The target was a DUF1840 domain-containing protein from Alcaligenaceae.

Target sequence: MLVVFHSKAAAEVLMFSKHALPILKAAGKPYTDTLPERGVITRDQLDAAIKGIEQAIASDTESEFPDDHNDNNDSKEHPIAQPVSFRRRAFPLLAMLRLSREHDADVIWEPAPTW

Starting antibody Fv, numbered sequentially along each chain: VH: EVQLVQSGAEVKKPGSSVKVSCKASGYTFNRYAISWVRQAPGQGLEWMGVILPLFGEANYAQKFQGRVTITADESTSTAYMELSSLRSEDTAVYYCARSVRRLSLPFAYWGQGTLVTVSS VL: NFMLTQPHSVSESPGKTVTISCTRSSGSDLKLNAQWYQQRPGSAPTTVIYENNKRPSGVPDRFSGSIDSSSNSASLTISGLKTEDEADYYCQSNDEKEYYAVFGGGTKLTVL

Co-folded model of the target and the binder:
């Protein structure tokens, strides 16, 4: 499922729920296997959420160096995008949470319109 | 006018990887989804996956999960599909297709196709 | 995940009307949304129907699409058949919740 995060303080963040789940678990949400389709990180929860995500990023350092080399017919590396790490997926939401803390705003998410 | 222009035909050995490009023009590249679809000789169309270029989010058909990587480069308005661990059954024409709407999966425009041949 | 089933082939005479069916398996509770693509031999597919019944610019109005929710199926109807309509036709639908697309097996239309 594709979800959208909203805050008065920041531009929208879109993410697949399977990628958002580990980030929201790191933020302190009690979810296990499934992200609720809708939810909120209240302004009172932002500081703890930010710290939780920052801590999870710090422990995820080994996924920073993905291998994207091609076969021997092309000895030069392609400009292919790397597999996306937890840190790279978490960064846009972390930025939204930081701006929301600065501006005393809630962060909400809901199903994105696919139409 | 919207155009999707793909890279040329490729011949690959089993166990190698292939990377196909899809250069988009005539619209705001990062606003629409790009899907990749393949067609083995004499067979039907098979959806492989999609990328949302603005967000770097991709989703893959379960059959290709772990072997396919779909990416986008906004600076060149180009989408890429890389398929690894190639087998003879991966011989197919590979198409890119742009969505009808910003976040939708229905396809409005198709690339010309790229033949990938996997043989020993 | 769901499957889409199409007849393998259909044939009809010029000037007549043909209907190609596309039935979704029972594996989805989502509202059926259907697209139709035409593929002539040696060519890339082109979109002839999107969002159930809409035609892209340049597609003749003799092409029409419909949904029957009670039978969990979509139909492509081509009236006034022309020899140039001889092609393969694919239906496609998507799971908007899990964000993936599925194609039918394709139908070869022969215009005799």
């Amino acid at each position: 499922m594709l979800v959208v995060f909203h805050s008065k303080a920041a531009a929208e963040v879109l993410m697949f729920s399977k990628h958002a789940l580990p980030i929201l678990k790191a933020a302190g949400k009690p979810y296990t296997d499934t992200l609720p389709e809708r939810g909120v990180i209240t302004r009172d929860q932002l500081d703890a959420a930010i710290k939780g995500i920052e801590q999870a990023i710090a422990s995820d350092t080994e996924s920073e160096f993905p291998d994207d080399h091609n076969d021997n017919n092309d000895s030069k590396e392609h400009p292919i995008a790397q597999p996306v790490s937890f840190r790279r997926r978490a960064f846009p939401l972390l930025a939204m949470l930081r701006l929301s803390r600065e501006h005393d705003a809630d962060v909400i998410w809901e199903p994105a319109p696919t139409w | 006018e919207v155009q999707l222009v793909q890279s040329g035909a490729e011949v690959k050995k089993p166990g190698s990887s292939v990377k196909v490009s899809c250069k988009a023009s005539g619209y705001t590249f990062n606003r629409y989804a790009i899907s990749w679809v393949r067609q083995a000789p004499g067979q039907g169309l098979e959806w492989m996956g999609v990328i949302l270029p603005l967000f770097g989010e991709a989703n893959y058909a379960q059959k290709f999960q772990g072997r396919v990587t779909i990416t986008a480069d906004e600076s060149t308005s180009t989408a890429y599909m890389e398929l690894s661990s190639l087998r003879s059954e991966d011989t197919a024409v590979y198409y890119c297709a742009r969505s009808v709407r910003r976040l939708s999966l229905p396809f409005a425009y198709w690339g010309q196709g790229t033949l990938v041949t996997v043989s020993s | 995940n769901f499957m889409l089933t199409q007849p393998h082939s259909v044939s009809e005479s010029p000037g007549k009307t043909v209907t190609i069916s596309c039935t979704r398996s029972s594996g989805s509770d989502l509202k059926l949304n259907a697209q139709w693509y035409q593929q002539r031999p040696g060519s890339a597919p082109t979109t002839v129907i999107y969002e159930n019944n809409k035609r892209p610019s340049g597609v003749p109005d003799r092409f029409s699409g419909s949904i029957d929710s009670s039978s969990n199926s979509a139909s492509l109807t081509i009236s006034g058949l022309k020899t140039e309509d001889e092609a393969d036709y694919y239906c496609q639908s998507n799971d908007e919740k899990e964000y993936y697309a599925v194609f039918g097996g394709g139908t070869k239309l022969t215009v005799l």

Nothing here was measured; every structure and outcome is a prediction.

The first mutant, heavy P106R + light E96D, gave a large predicted gain and became the parent sequence. In CDR-H3, heavy Pro106 had made no lasting contact, whereas the long arginine lay against target Trp115. In CDR-L3, light Glu96 had only grazed target Thr114; the aspartate packed against it and formed a backbone hydrogen bond. Salt bridges also appeared from heavy Glu57 to target Arg89 and from heavy Arg102 to target Glu12. Heavy Phe55 reached target Val13, while heavy Arg101 eased off the tryptophan. A better hold on the target's C-terminus probably helped, though the two mutations were not tested separately.

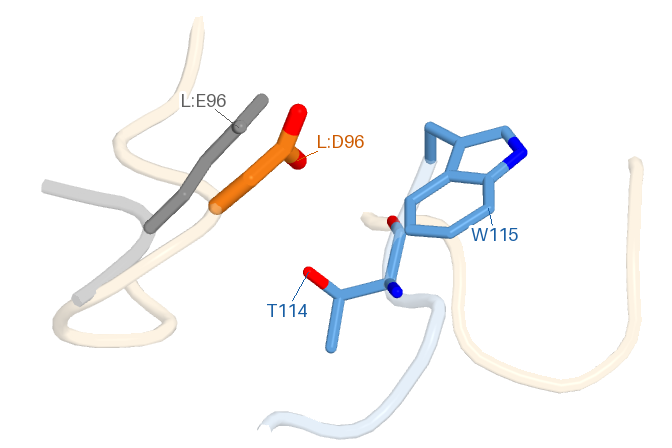
Light E96D beside target Thr114 and Trp115, with the old side chain gray, the new one orange and target residues blue. The close-ups each come from a single predicted structure, whose polar contacts are dashed; the text follows the consensus of the predictions, so the two can differ.

Heavy R102G was expected to be a weaker binder. Glycine removed the salt bridge from CDR-H3 to target Glu12. Farther away, heavy Glu57 lost its hydrogen bond to the target Phe16 backbone, and heavy Leu103 left target Leu2. The missing charge and a more flexible loop may both have contributed.

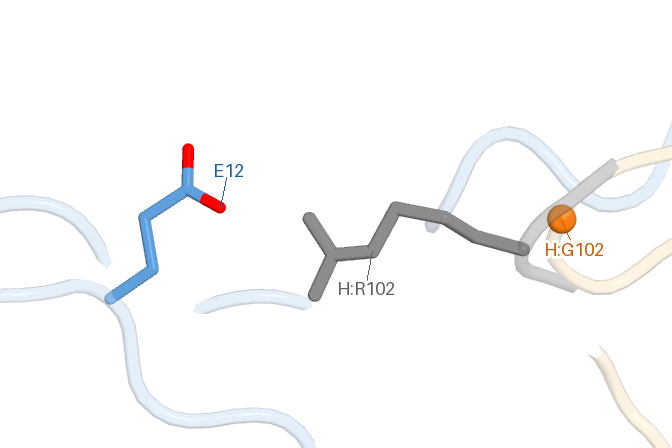
Heavy R102G with target Glu12.

Heavy R101E + light Y99R brought a large predicted loss. In the parent sequence, heavy Arg101 just brushed target Trp115, while light Tyr99 rested against target Phe16 and Thr114. The mutant could not be placed reliably, so its contacts were unknown. Putting a charge in place of an aromatic ring beside phenylalanine seemed unfavorable, but the heavy-chain charge reversal could also have mattered.

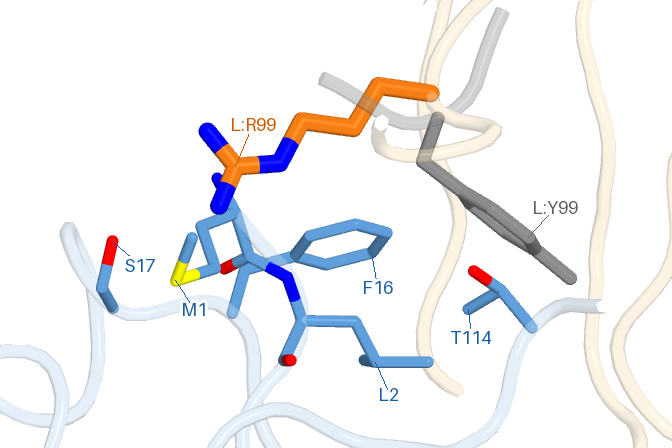
Light Y99R, laid onto the parent's pose, with target Met1, Leu2, Phe16, Ser17 and Thr114.

With heavy E57L, in CDR-H2, the antibody was expected to be a stronger binder, and this became the parent sequence. The glutamate had packed against target Met15, Phe16 and His19, hydrogen-bonded to His19 and the Phe16 backbone, and paired with Arg89. Leucine exchanged that network for nonpolar contact with target Leu2 and Phe16. Light Tyr99 also reached target Leu2 as heavy Leu52 and Leu103 withdrew from it, and heavy Phe55 left target Val13. Hydrophobic packing, without the cost of burying a charge, may have made up for the lost bonds.

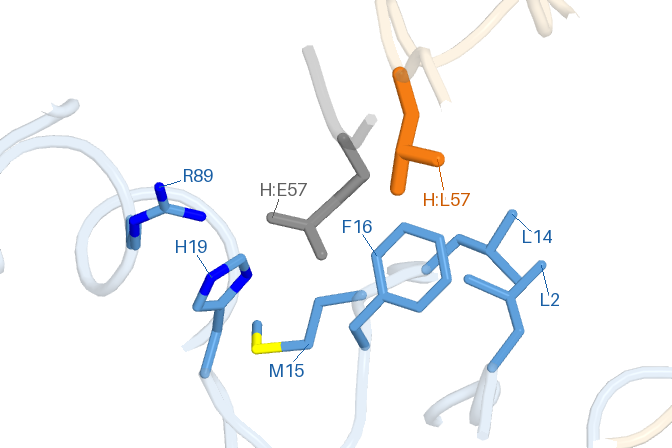
Heavy E57L among target Leu2, Leu14, Met15, Phe16, His19 and Arg89.

Heavy R101G + light D96E left predicted binding essentially unchanged and was not kept. Heavy Arg101 had by now formed a hydrogen bond to the backbone of target Trp115. Glycine lost it, but the pose shifted and heavy Arg106 bonded to that backbone instead, perhaps compensating. Light Glu96 preserved the aspartate's contacts with target Thr114 and Trp115, suggesting that either acid could serve here.

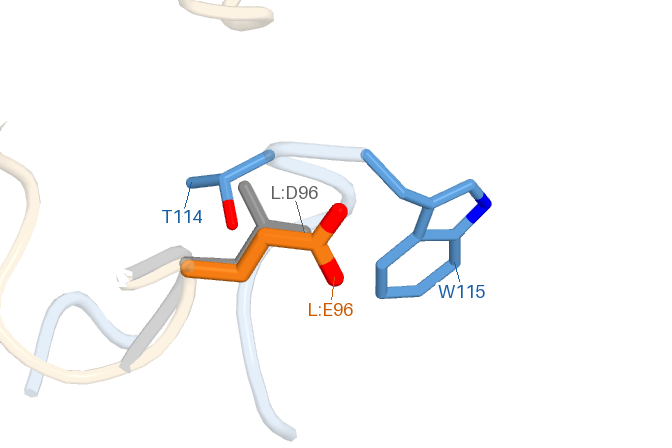
Light D96E near target Thr114 and Trp115, with the parent laid onto the mutant's pose.

A large predicted loss followed from heavy R101W + light Y99V. Tryptophan replaced the arginine that bonded to target Trp115, and valine replaced a ring spanning target Leu2, Phe16 and Thr114. No dependable pose emerged. Valine was plausibly too short to cover that patch, although both substitutions of light Tyr99 had come with a change at heavy 101, so the blame could not be assigned.

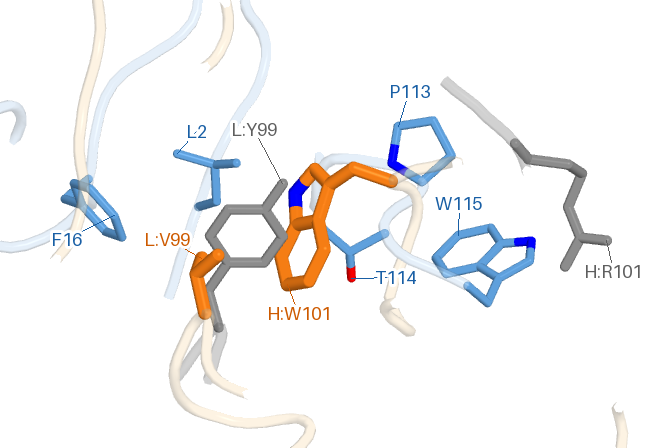
Heavy R101W + light Y99V, laid onto the parent's pose, with target Leu2, Phe16, Pro113, Thr114 and Trp115.

The CDR-H3 mutant heavy S104Y was expected to be a much weaker binder. Like serine, tyrosine made only glancing contact with target Thr114 and Trp115. The pose moved, however, separating heavy Phe55 from target Glu12, heavy Leu103 from target Thr114, and heavy Arg106 from target Trp115. The bulky ring apparently unsettled its neighbors while adding nothing itself.

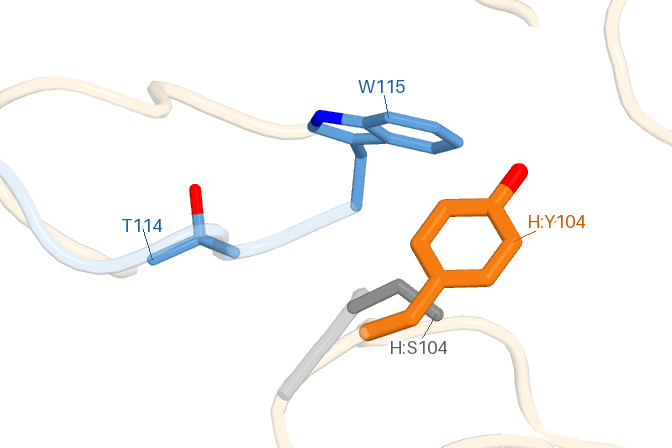
Heavy S104Y beside target Thr114 and Trp115.

For heavy L105F + light D96P, the result was a predicted loss. Heavy 105 stayed at the fringe of target Thr114 with either side chain. Proline, which has no backbone amide hydrogen, gave up light Asp96's hydrogen bond to that threonine and most of its packing. Heavy Arg101 also replaced heavy Arg106 against target Trp115. The contacts pointed toward the proline, without excluding a cost from the phenylalanine.

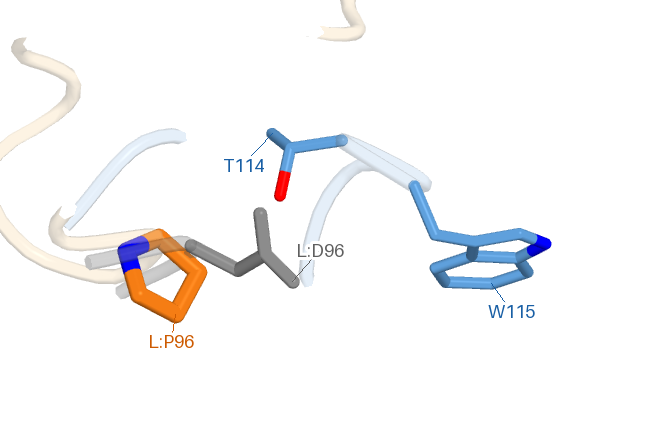
Light D96P beside target Thr114 and Trp115.

Heavy L57E + heavy S99G produced a predicted gain and was carried forward as the parent sequence. The restored glutamate recovered its network with target Met15, Phe16, His19 and Arg89. Heavy Leu52 returned to target Leu2 and heavy Phe55 moved from target Glu12 to Val13, while light Lys97 lost its backbone hydrogen bond to target Met1. Neither serine nor glycine at heavy 99 made steady contact with the target. Yet the glycine was the only difference from the first mutant, which heavy E57L had already surpassed, so it probably helped indirectly, perhaps by letting CDR-H3 settle differently.

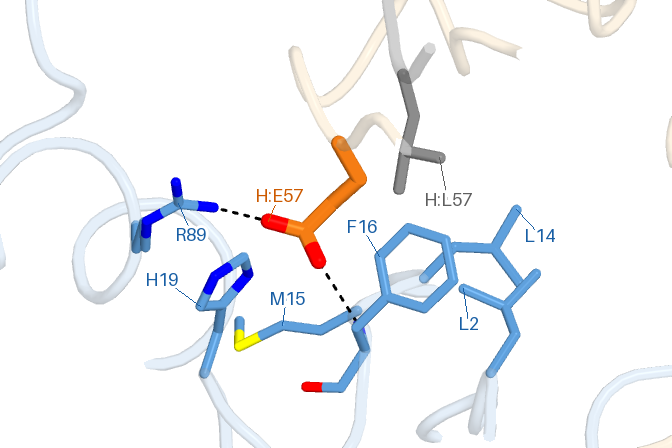
Heavy L57E among target Leu2, Leu14, Met15, Phe16, His19 and Arg89.

Heavy E57F + heavy N59W was expected to be a far weaker binder. Both original CDR-H2 residues had lain against target Phe16, and phenylalanine could not supply the glutamate's polar bonds. Two large rings may also have crowded the site, but the modelled complex was too uncertain to show this.

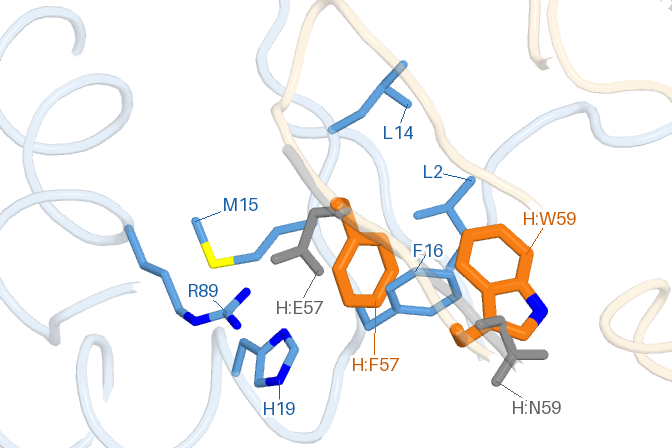
Heavy E57F + heavy N59W, laid onto the parent's pose, with target Leu2, Leu14, Met15, Phe16, His19 and Arg89.

The single mutation heavy E57T led to a predicted loss. Threonine still touched target Phe16, but the hydrogen bonds, the salt bridge and the packing against target Met15 and His19 were gone. Unlike leucine earlier, it did not reach target Leu2 in return.

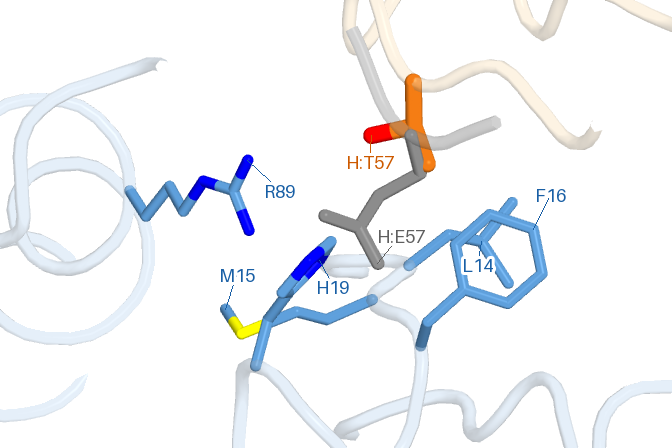
Heavy E57T with target Leu14, Met15, Phe16, His19 and Arg89.

Heavy E57S was likewise expected to be a weaker binder. Serine also retained only the contact with target Phe16. A short hydroxyl side chain seemed to offer neither glutamate's reach and charge nor leucine's nonpolar surface.

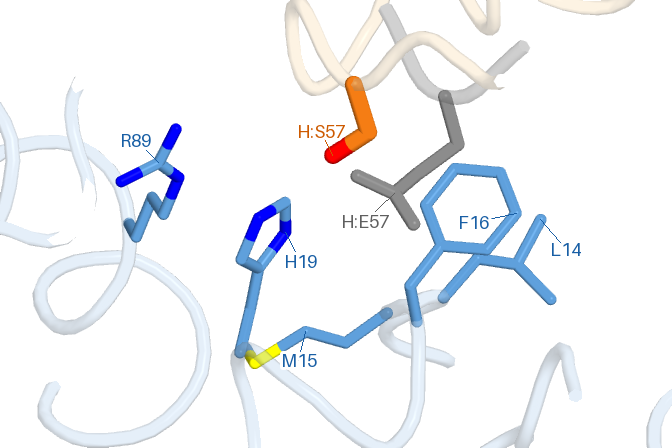
Heavy E57S with target Leu14, Met15, Phe16, His19 and Arg89.

Heavy F55Y + heavy R101Y came out as a predicted loss. In CDR-H2, heavy Tyr55 packed against target Val13 and Leu14 just as phenylalanine had. Heavy Tyr101 merely skimmed target Trp115, without the arginine's hydrogen bond. Since that bond had been dispensable when heavy Arg106 stepped in, its loss was at best a partial explanation, and the added hydroxyl at heavy 55 might have carried its own cost.

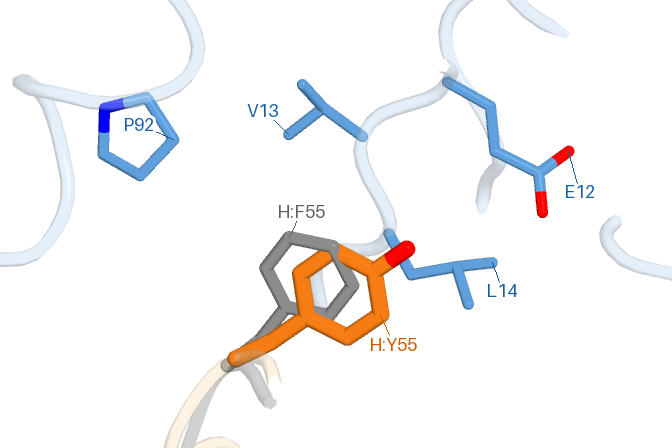
Heavy F55Y among target Glu12, Val13, Leu14 and Pro92.

With heavy E57K + heavy R102N, the predicted loss was large. The mutations removed the charged partners of target Arg89 and Glu12, and no trustworthy pose remained. Lysine would presumably have been repelled by that arginine, and removing heavy Arg102 alone had already been unfavorable.

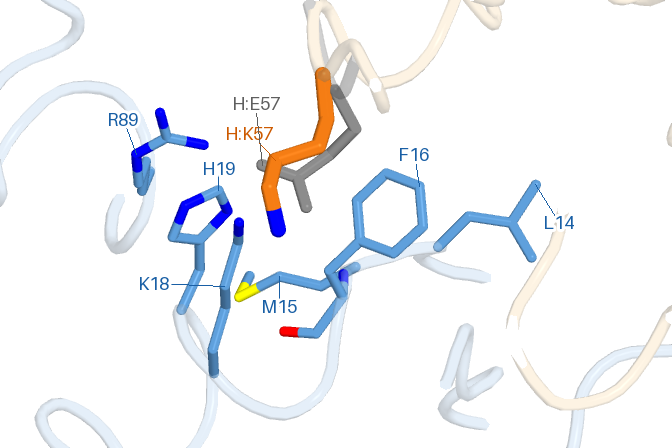
Heavy E57K, laid onto the parent's pose, with target Leu14, Met15, Phe16, Lys18, His19 and Arg89.

The best design overall carried heavy S99G + heavy P106R + light E96D and was expected to be a much stronger binder than the starting antibody, with a confidently modelled interface.

Final sequence: VH: EVQLVQSGAEVKKPGSSVKVSCKASGYTFNRYAISWVRQAPGQGLEWMGVILPLFGEANYAQKFQGRVTITADESTSTAYMELSSLRSEDTAVYYCARGVRRLSLRFAYWGQGTLVTVSS VL: NFMLTQPHSVSESPGKTVTISCTRSSGSDLKLNAQWYQQRPGSAPTTVIYENNKRPSGVPDRFSGSIDSSSNSASLTISGLKTEDEADYYCQSNDDKEYYAVFGGGTKLTVL

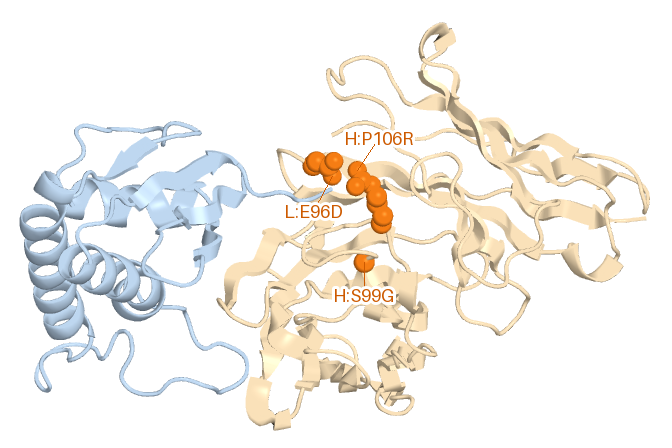
The final complex, with the target pale blue, the antibody pale orange and side chains that differ from the start as orange spheres.

Taken together, the predictions favored nonpolar cover over target Leu2, Val13, Leu14 and Phe16, supplied by heavy Leu52, Phe55 and Leu103 and the ring of light Tyr99. Around that patch they favored complementary charges: heavy Glu57 for target Arg89, heavy Arg102 for target Glu12 and, though never varied, light Lys97 for target Glu37. Leucine was a workable alternative at heavy 57 in the background where it was tried. Target Thr114 and Trp115 were best held by an acidic residue at light 96 and arginine at heavy 106, with heavy Arg101 and Ser104 adding hydrogen bonds to the terminal backbone and heavy Gly99 apparently assisting indirectly.

The predictions argued against short polar residues at heavy 57, glycine at heavy 102 and a bulky ring at heavy 104. On the less certain evidence of paired mutations, they also disfavored replacing light Tyr99, introducing proline at light 96 or lysine at heavy 57, and placing aromatics at heavy 57, 59 or 101.